The target was 2-iminobutanoate/2-iminopropanoate deaminase from Actinomycetes.

Target sequence: MTSSRIAVTTDAAPAPRGHYSQARIVGDLIFTAGVLAYDPKTNDLVGEGDAAEQTRQIFRNLSAILAEAGASLDDIVKLTAFLQDLDRDRQAYDAVFPEFLTTPYPARLTAGARLGGQALVEIEVIATRP

Starting nanobody, numbered sequentially along the chain: QVQLVETGGGLVQPGGSLRLSCTASGFTFEDYGLRWVRQAPGKGLEWLSGIGPKGKITTYADSVKGRFTISRDNAKNTLYLQMNSLQPDDTAVYFCAAAQVPSSKNKGPNKEKWYWGQGTQVTVSS

In silico complex, binder last:
């Protein structure tokens, strides 16, 4: 059986900064890379020092990646987020979710991790076809 | 003002073909992912197919894969659905839809905003 595996590429989201795809599609599932708050047009980090604003830009980037794959933010079923400073930033990061998503919300893990540069938040998701 | 207008519906015999069009105005068409959705009599909405903004990636529901082909012509602001091997259970109102990706530069909500056409009727009957 021929596997239907597609790599997503769009200039409406930040270009990969290494050897990875913005997303891969396997069957009904879409897997994104870890997404940071870069502006795809300027390559600047949006919201330096501001976890909520970084989270907003990450959702904009995810929306663009998912749109290229024929999906939307409401198709996300699993979300994994890493925060540079979990105790400081969890509440601000979480408060962004209803700004972009509707119920039911995706299954979610949020954990602390050291992130590169000035990144405060990094998010990857799994979405499905509608 | 945003508009999506579906055309090309009609009555067709089983095994026949139709091509639906969805013409868009009031937004930058090539920036939007697009979808076809249908609603059969007495049923809920069924997603059929999606296409990315540049037309590079297409997706299909299992029920239509191999029979329907989604495409877009960004120069004409038009989305298409080629429907082949139509059967009576394909009878439905067919809608196109567009989702606006949220932007920090534009007014409006952070959520993706959905625009819908009014639909075009497809009837498959002997």

All structures and binding effects described here were computed, and only experiments could confirm them.

The first trial, E112W in CDR3, underperformed the starting design in silico. The binder's Glu112 had rested against target Ser72 and Leu73, hydrogen bonding to Ser63 and the Leu73 backbone. The tryptophan variant could not be placed reliably, but a bulky indole was probably a poor substitute for a carboxylate that accepted hydrogen bonds. The starting design remained the incumbent.

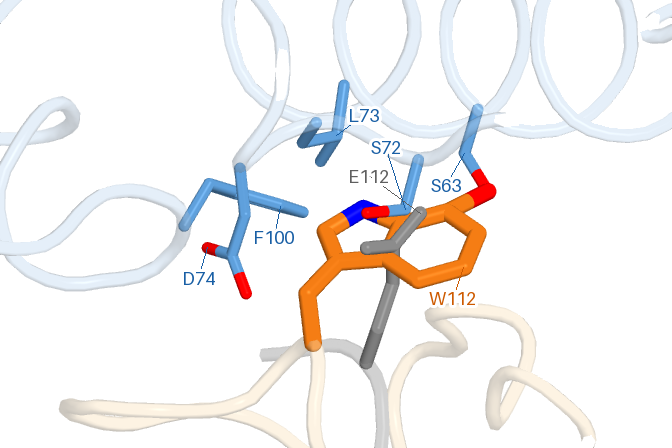
E112W near target Ser63, Ser72 and Leu73, with the old side chain in gray, the new one in orange and target residues in blue. Throughout, dashed lines are the polar contacts of just the one model drawn; the text goes by what most predictions agree on, which may be fewer bonds.

Pairing I57Y with E112D decreased predicted affinity sharply. Ile57 in CDR2 had occupied a largely hydrophobic patch formed by target Ile6, Val8, Ile25, Glu68 and Ala69. Tyrosine may have been too large there, while aspartate kept the charge of Glu112 but may have lacked its reach. No dependable structure emerged, and the two effects could not be separated.

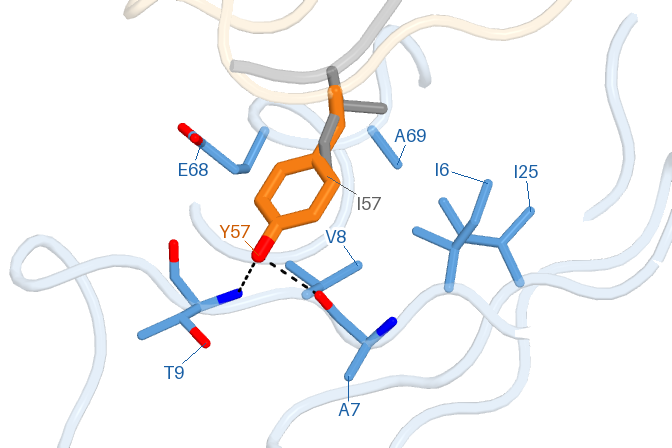
I57Y among target Ile6, Val8, Ile25, Glu68 and Ala69.

Next came R35Y in CDR1 with W114N in CDR3, a combination far inferior by the score. The binder's Arg35 had only grazed target Gly70, Ala71 and Ser72, and its Trp114 had just brushed Ser72. Such light contacts did not explain so large a loss, and the variant's binding geometry was uncertain.

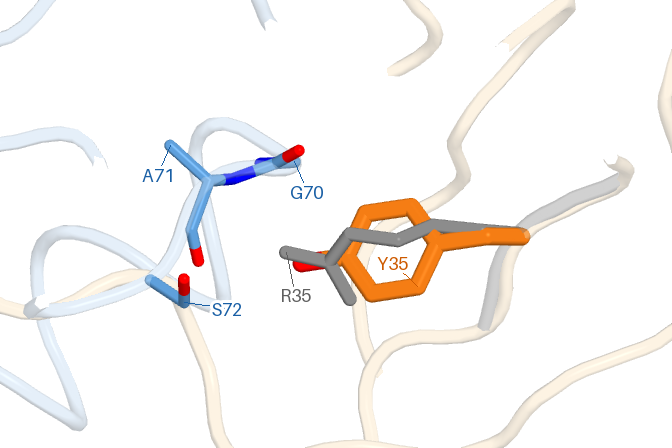
R35Y beside target Gly70, Ala71 and Ser72, with the variant superimposed on the incumbent's pose.

With P53V, K56N and N110M together, the modelled interaction got much weaker. In CDR2, Pro53 had leaned on target Glu68, and Lys56 had skimmed Thr9 and Glu68. In CDR3, Asn110 had hydrogen bonded to target Glu99 and lain against Phe100. The new contacts were unresolved, though removing proline could have loosened its loop, and methionine could not have copied the amide's hydrogen bonding.

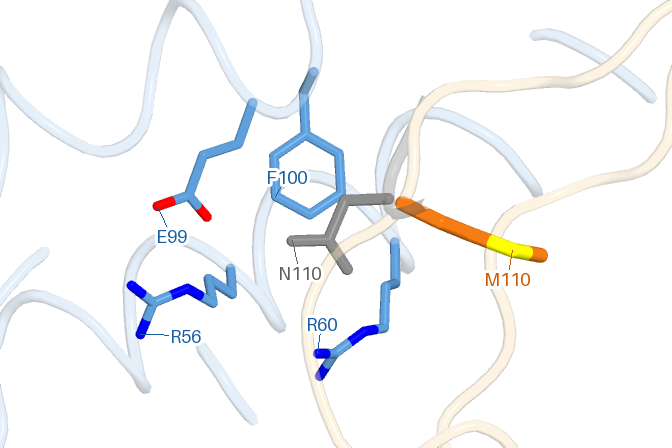
N110M near target Arg56, Arg60, Glu99 and Phe100.

A trial confined to CDR2 combined P53K, K56Y and I57Y, and it was expected to reduce affinity greatly. It altered the binder residues facing target Glu68 and the neighboring Ile6, Val8 and Ile25, and gave no trustworthy complex. Lysine could in principle have paired with the glutamate, but two aromatic rings and a missing proline may have changed the loop's shape too much.

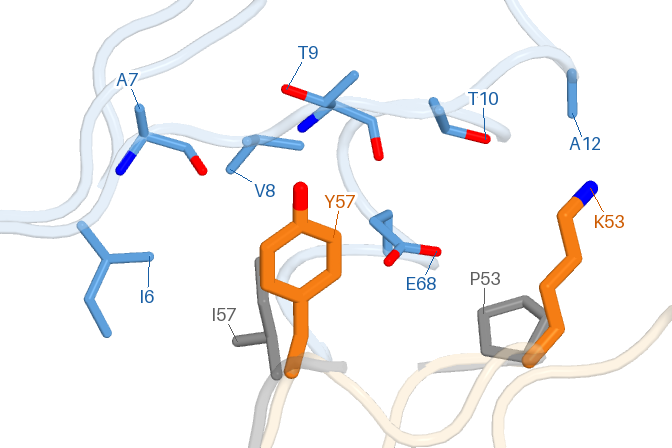
I57Y and P53K near target Ile6, Val8 and Glu68, with the variant overlaid on the incumbent's pose.

On its own, N110Y underperformed the incumbent in silico by a wide margin. It exchanged the binder's compact amide beside target Glu99 and Phe100 for a large ring, and the nanobody no longer settled into a credible position. Crowding was a plausible cause, perhaps compounded by loss of the hydrogen bond to Glu99.

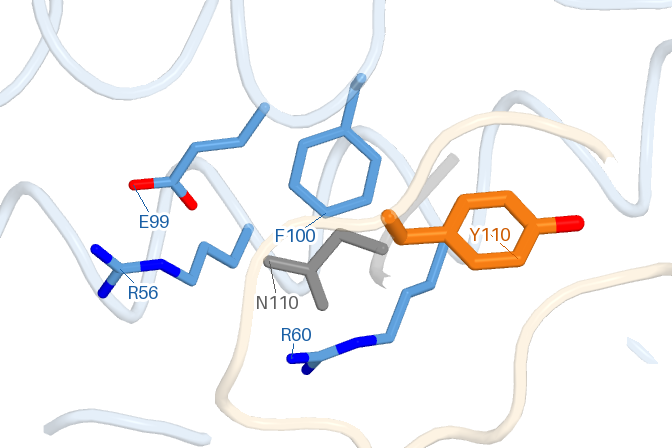
N110Y alongside target Arg60, Glu99 and Phe100.

The CDR2 replacement K54S increased predicted affinity. Lys54 had made only glancing contact with target Glu68, despite their opposite charges. Ser54 hydrogen bonded to that glutamate through both its backbone and its side chain. A short hydroxyl group apparently suited the spacing better than an amine on a long, flexible arm. This variant became the incumbent.

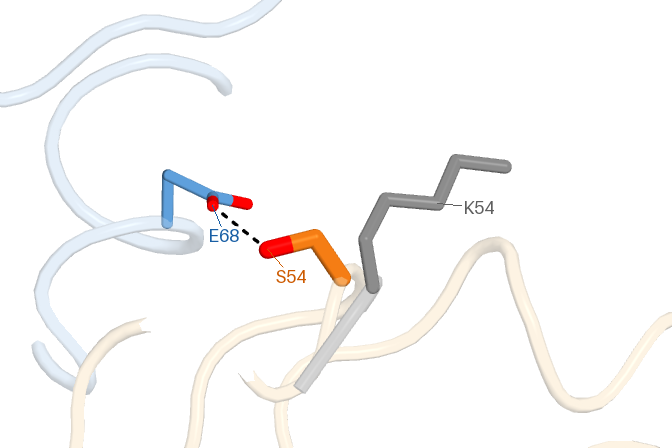
K54S next to target Glu68.

Adding S104H in CDR3 left predicted affinity essentially unchanged. Ser104 had sat against target Arg60, whereas the histidine only brushed target Asp39. One modest contact seemed to have been traded for another, and the incumbent kept its serine.

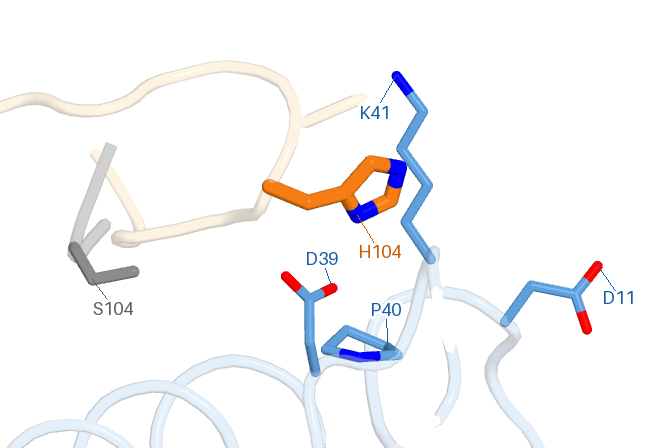
S104H near target Asp11, Asp39, Pro40 and Lys41, with the previous binder superimposed on the new pose.

When R35I, V101S and S104Y were introduced together, the modelled interaction became far weaker. In the incumbent, Arg35 now formed a salt bridge with target Asp75, hydrogen bonded to Ser72 and touched Pro130. In CDR3, Val101 lay against target Ser63 and Ala64, and Ser104 against Arg60. Isoleucine could not have supplied arginine's polar interactions, and serine offered less nonpolar surface than valine. Either loss, or the bulk of tyrosine, might have mattered, but there was no reliable structure to inspect.

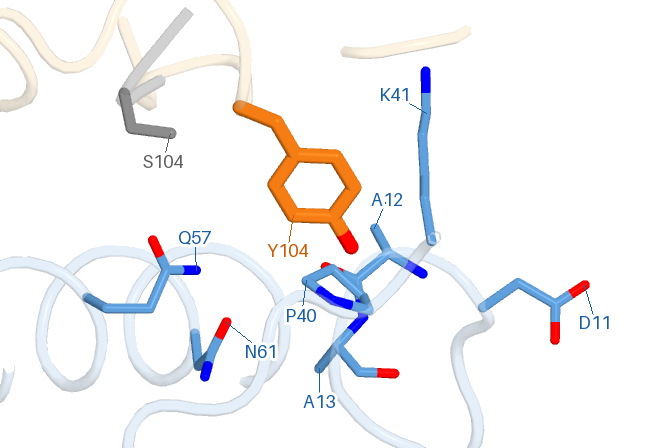
S104Y near target Asp11, Pro40, Lys41 and Asn61, with the variant placed on the incumbent's pose.

The combination of P53R and V101Y was inferior by the score. Binder Pro53 had contacted target Ala67 and Glu68, and arginine retained only Ala67. Tyr101 kept valine's contacts with target Ser63 and Ala64 and extended to Ala67. Elsewhere, binder Glu112 gained a hydrogen bond to target Ser72 as binder Arg35 lost its own, and the backbone hydrogen bond between binder Lys111 and target Glu99 disappeared. The larger side chains may have nudged neighboring loops out of register.

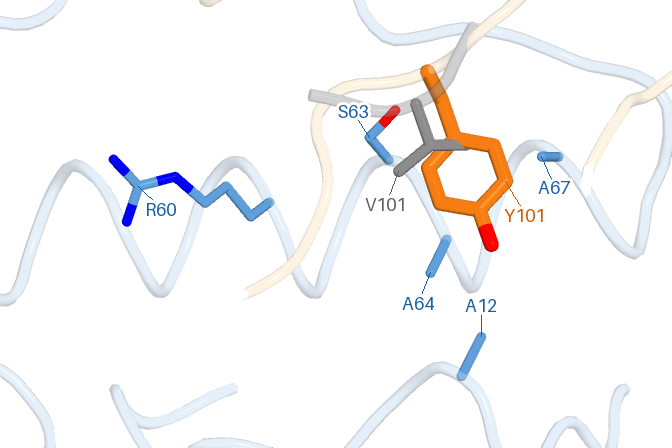
V101Y beside target Ser63, Ala64 and Ala67.

Predicted affinity decreased with E112F. The phenylalanine still lay against target Ser72 and Leu73, but glutamate's hydrogen bonds to Ser63 and the Leu73 backbone were gone. So were the bonds from binder Arg35 to target Ser72 and from binder Lys111 to the target Glu99 backbone. Together with E112W, this suggested that the site needed a hydrogen bond acceptor and that aromatic packing could not compensate.

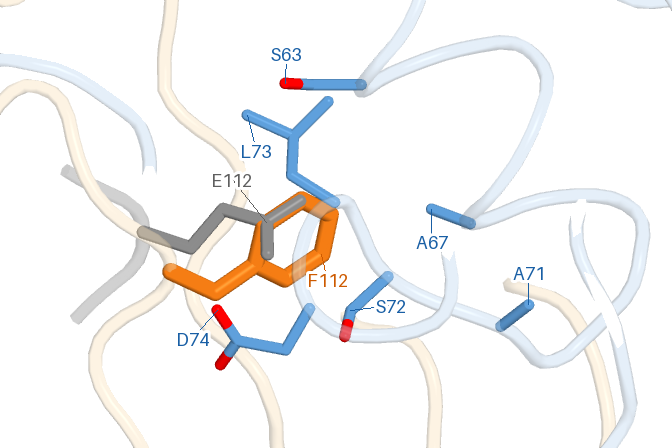
E112F among target Ser63, Ser72, Leu73 and Asp74.

A variant carrying T59R in CDR2, plus S104H and K105D in CDR3, outperformed the incumbent in silico. Thr59 had scarcely reached target Ala69 and Gly70. The longer Arg59 hydrogen bonded to the backbone of target Asp28 and stretched along Ile30, Gly70 and Arg129. Binder position 104 moved its contact from target Arg60 to Lys41, while position 105 had no persistent partner before or after.

Arginine's ability to pack with its stem and donate hydrogen bonds with its tip offered a plausible explanation, especially since S104H alone had been neutral. Still, T59R was not isolated, and the charge reversal at 105 could have helped near target Lys41. All three replacements were carried forward.

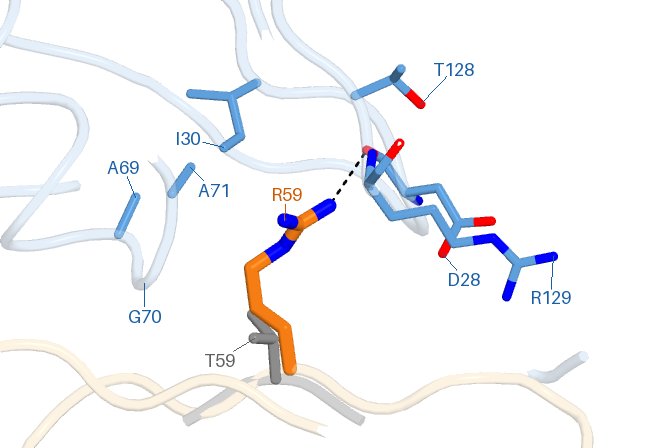
T59R near target Asp28, Ile30, Gly70 and Arg129.

Placing consecutive prolines in CDR3, N110P and K111P, was expected to reduce affinity. Asn110 had hydrogen bonded to target Glu99, and together with Lys111 had covered Glu99, Phe100 and Thr102. Pro110 made no lasting contact, and Pro111 merely grazed Glu99. Proline restricts the backbone and lacks an amide hydrogen, which probably suited this stretch poorly. A new hydrogen bond from binder Arg59 to the target Thr128 backbone did not make up the difference.

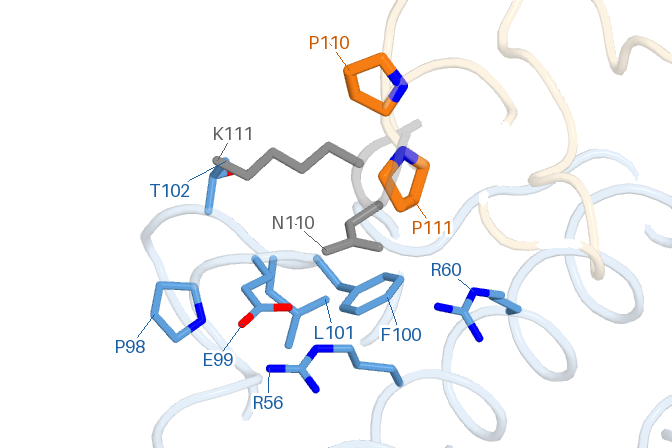
N110P and K111P facing target Pro98, Glu99, Phe100 and Thr102.

Under R59Y, K111L and E112H, predicted affinity decreased steeply. Tyr59 gave up arginine's contacts with target Asp28 and Ile30, instead hydrogen bonding to the Gly70 backbone and lying against Arg129 and Pro130. Leu111 let go of the target patch around Phe100, and His112 let go of Ser63, Ser72 and Leu73. The whole nanobody shifted: its Arg35 gained contact with target Pro130, but its Trp47 and Asp62 lost target Arg129, and its Val101 lost Ser63. Releasing the CDR3 anchors may have allowed that movement, although no single replacement could be blamed.

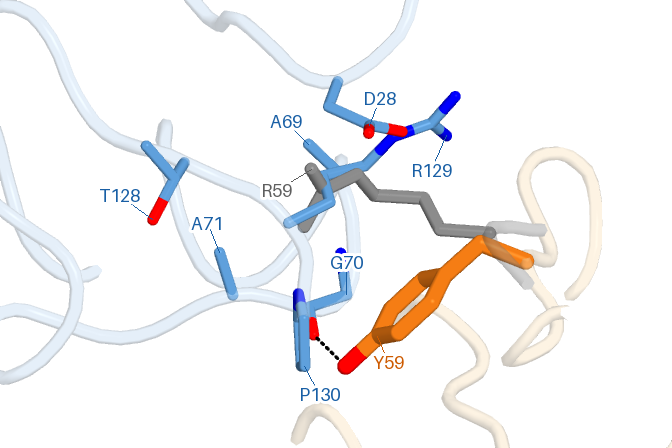
R59Y beside target Asp28, Gly70, Arg129 and Pro130.

The modelled interaction got stronger with G33L in CDR1 and K107P in CDR3. Neither original residue had maintained contact with the target. Leu33 now nestled against target Gly70, Ala71 and Ser72, while Pro107 lightly touched Arg60. CDR3 also rearranged its contacts, with Val101 moving from target Ser63 to Ala67, Pro102 exchanging target Phe100 for Ala64, and His104 adding target Asp11.

Leucine may have filled empty space and proline may have steadied the loop, but their contributions were not separated. Binder Asn110 lost its hydrogen bond to target Glu99, suggesting that this bond alone did not account for the earlier sensitivity at 110. Both replacements joined the incumbent.

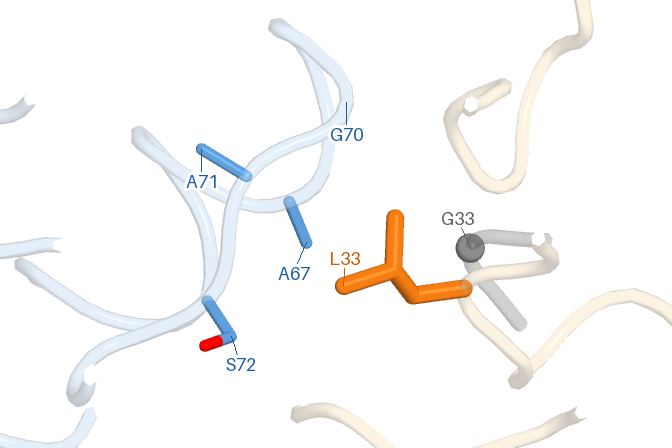
G33L alongside target Ala67, Gly70, Ala71 and Ser72.

The single CDR2 replacement P53A was far inferior by the score. Alanine preserved proline's contact with target Ala67 and added a backbone hydrogen bond to it. Binder Pro102 also gained a hydrogen bond to target Ser63 and contact with Phe100, and binder His104 bonded to target Asp39. However, the salt bridge from binder Asp62 to target Arg129 broke, binder Arg59 left target Gly70, and binder Val101 left Ala67. The new hydrogen bonds were thus a poor guide to the outcome. Proline may have held a loop shape on which distant contacts depended.

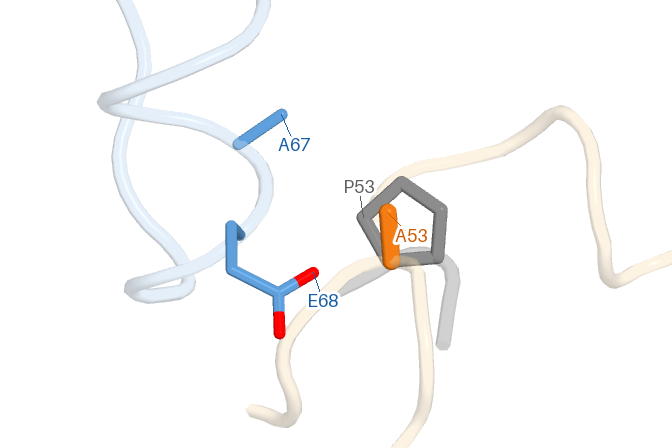
P53A next to target Ala67 and Glu68.

The best design overall carried G33L, K54S, T59R, S104H, K105D and K107P. It far outperformed the starting nanobody in silico, and its interface was predicted with confidence.

Final sequence: QVQLVETGGGLVQPGGSLRLSCTASGFTFEDYLLRWVRQAPGKGLEWLSGIGPSGKITRYADSVKGRFTISRDNAKNTLYLQMNSLQPDDTAVYFCAAAQVPSHDNPGPNKEKWYWGQGTQVTVSS

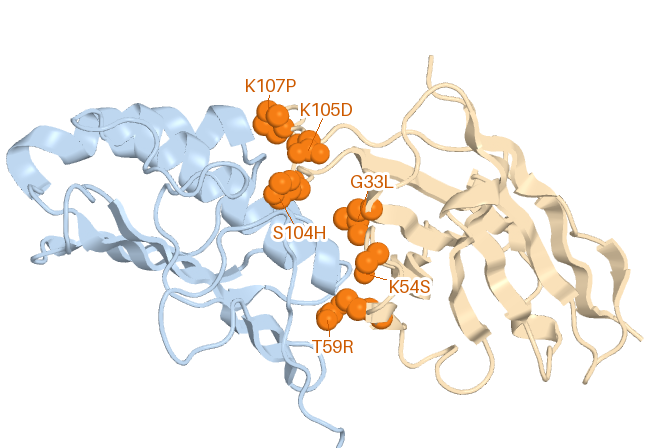
The whole final complex, with the target in pale blue, the binder in pale orange and side chains that differ from the start as orange spheres.

For this target, the predictions favored a binder that engaged through all three loops and the framework. In CDR1, that meant a hydrophobic Leu33 over target Gly70 to Ser72 and a positive Arg35 opposite Asp75. In CDR2, it meant a rigid Pro53 at target Ala67, a small hydrogen bond donor at 54 for Glu68, an aliphatic Ile57 on the Ile6, Val8 and Ile25 patch, and a long Arg59 reaching the Asp28 backbone. Framework Trp47, Tyr60 and Asp62, which were never varied, gathered around target Arg129. Of the retained replacements, only K54S showed a predicted benefit on its own.

In CDR3, the predictions favored compact Val101 and Pro102 along the target helix from Arg60 to Ala67, Asn110 and Lys111 around target Phe100, and a glutamate at 112 to hydrogen bond with the target Leu73 backbone and a nearby serine, even with the negative Asp74 close by. Position 104 accepted serine or histidine. The clearest things to avoid were aromatic rings at binder positions 110 and 112 and the loss of Pro53. Variants that replaced Arg35, Ile57, Val101 or Lys111 also had lower predicted affinity, though always in company with other replacements.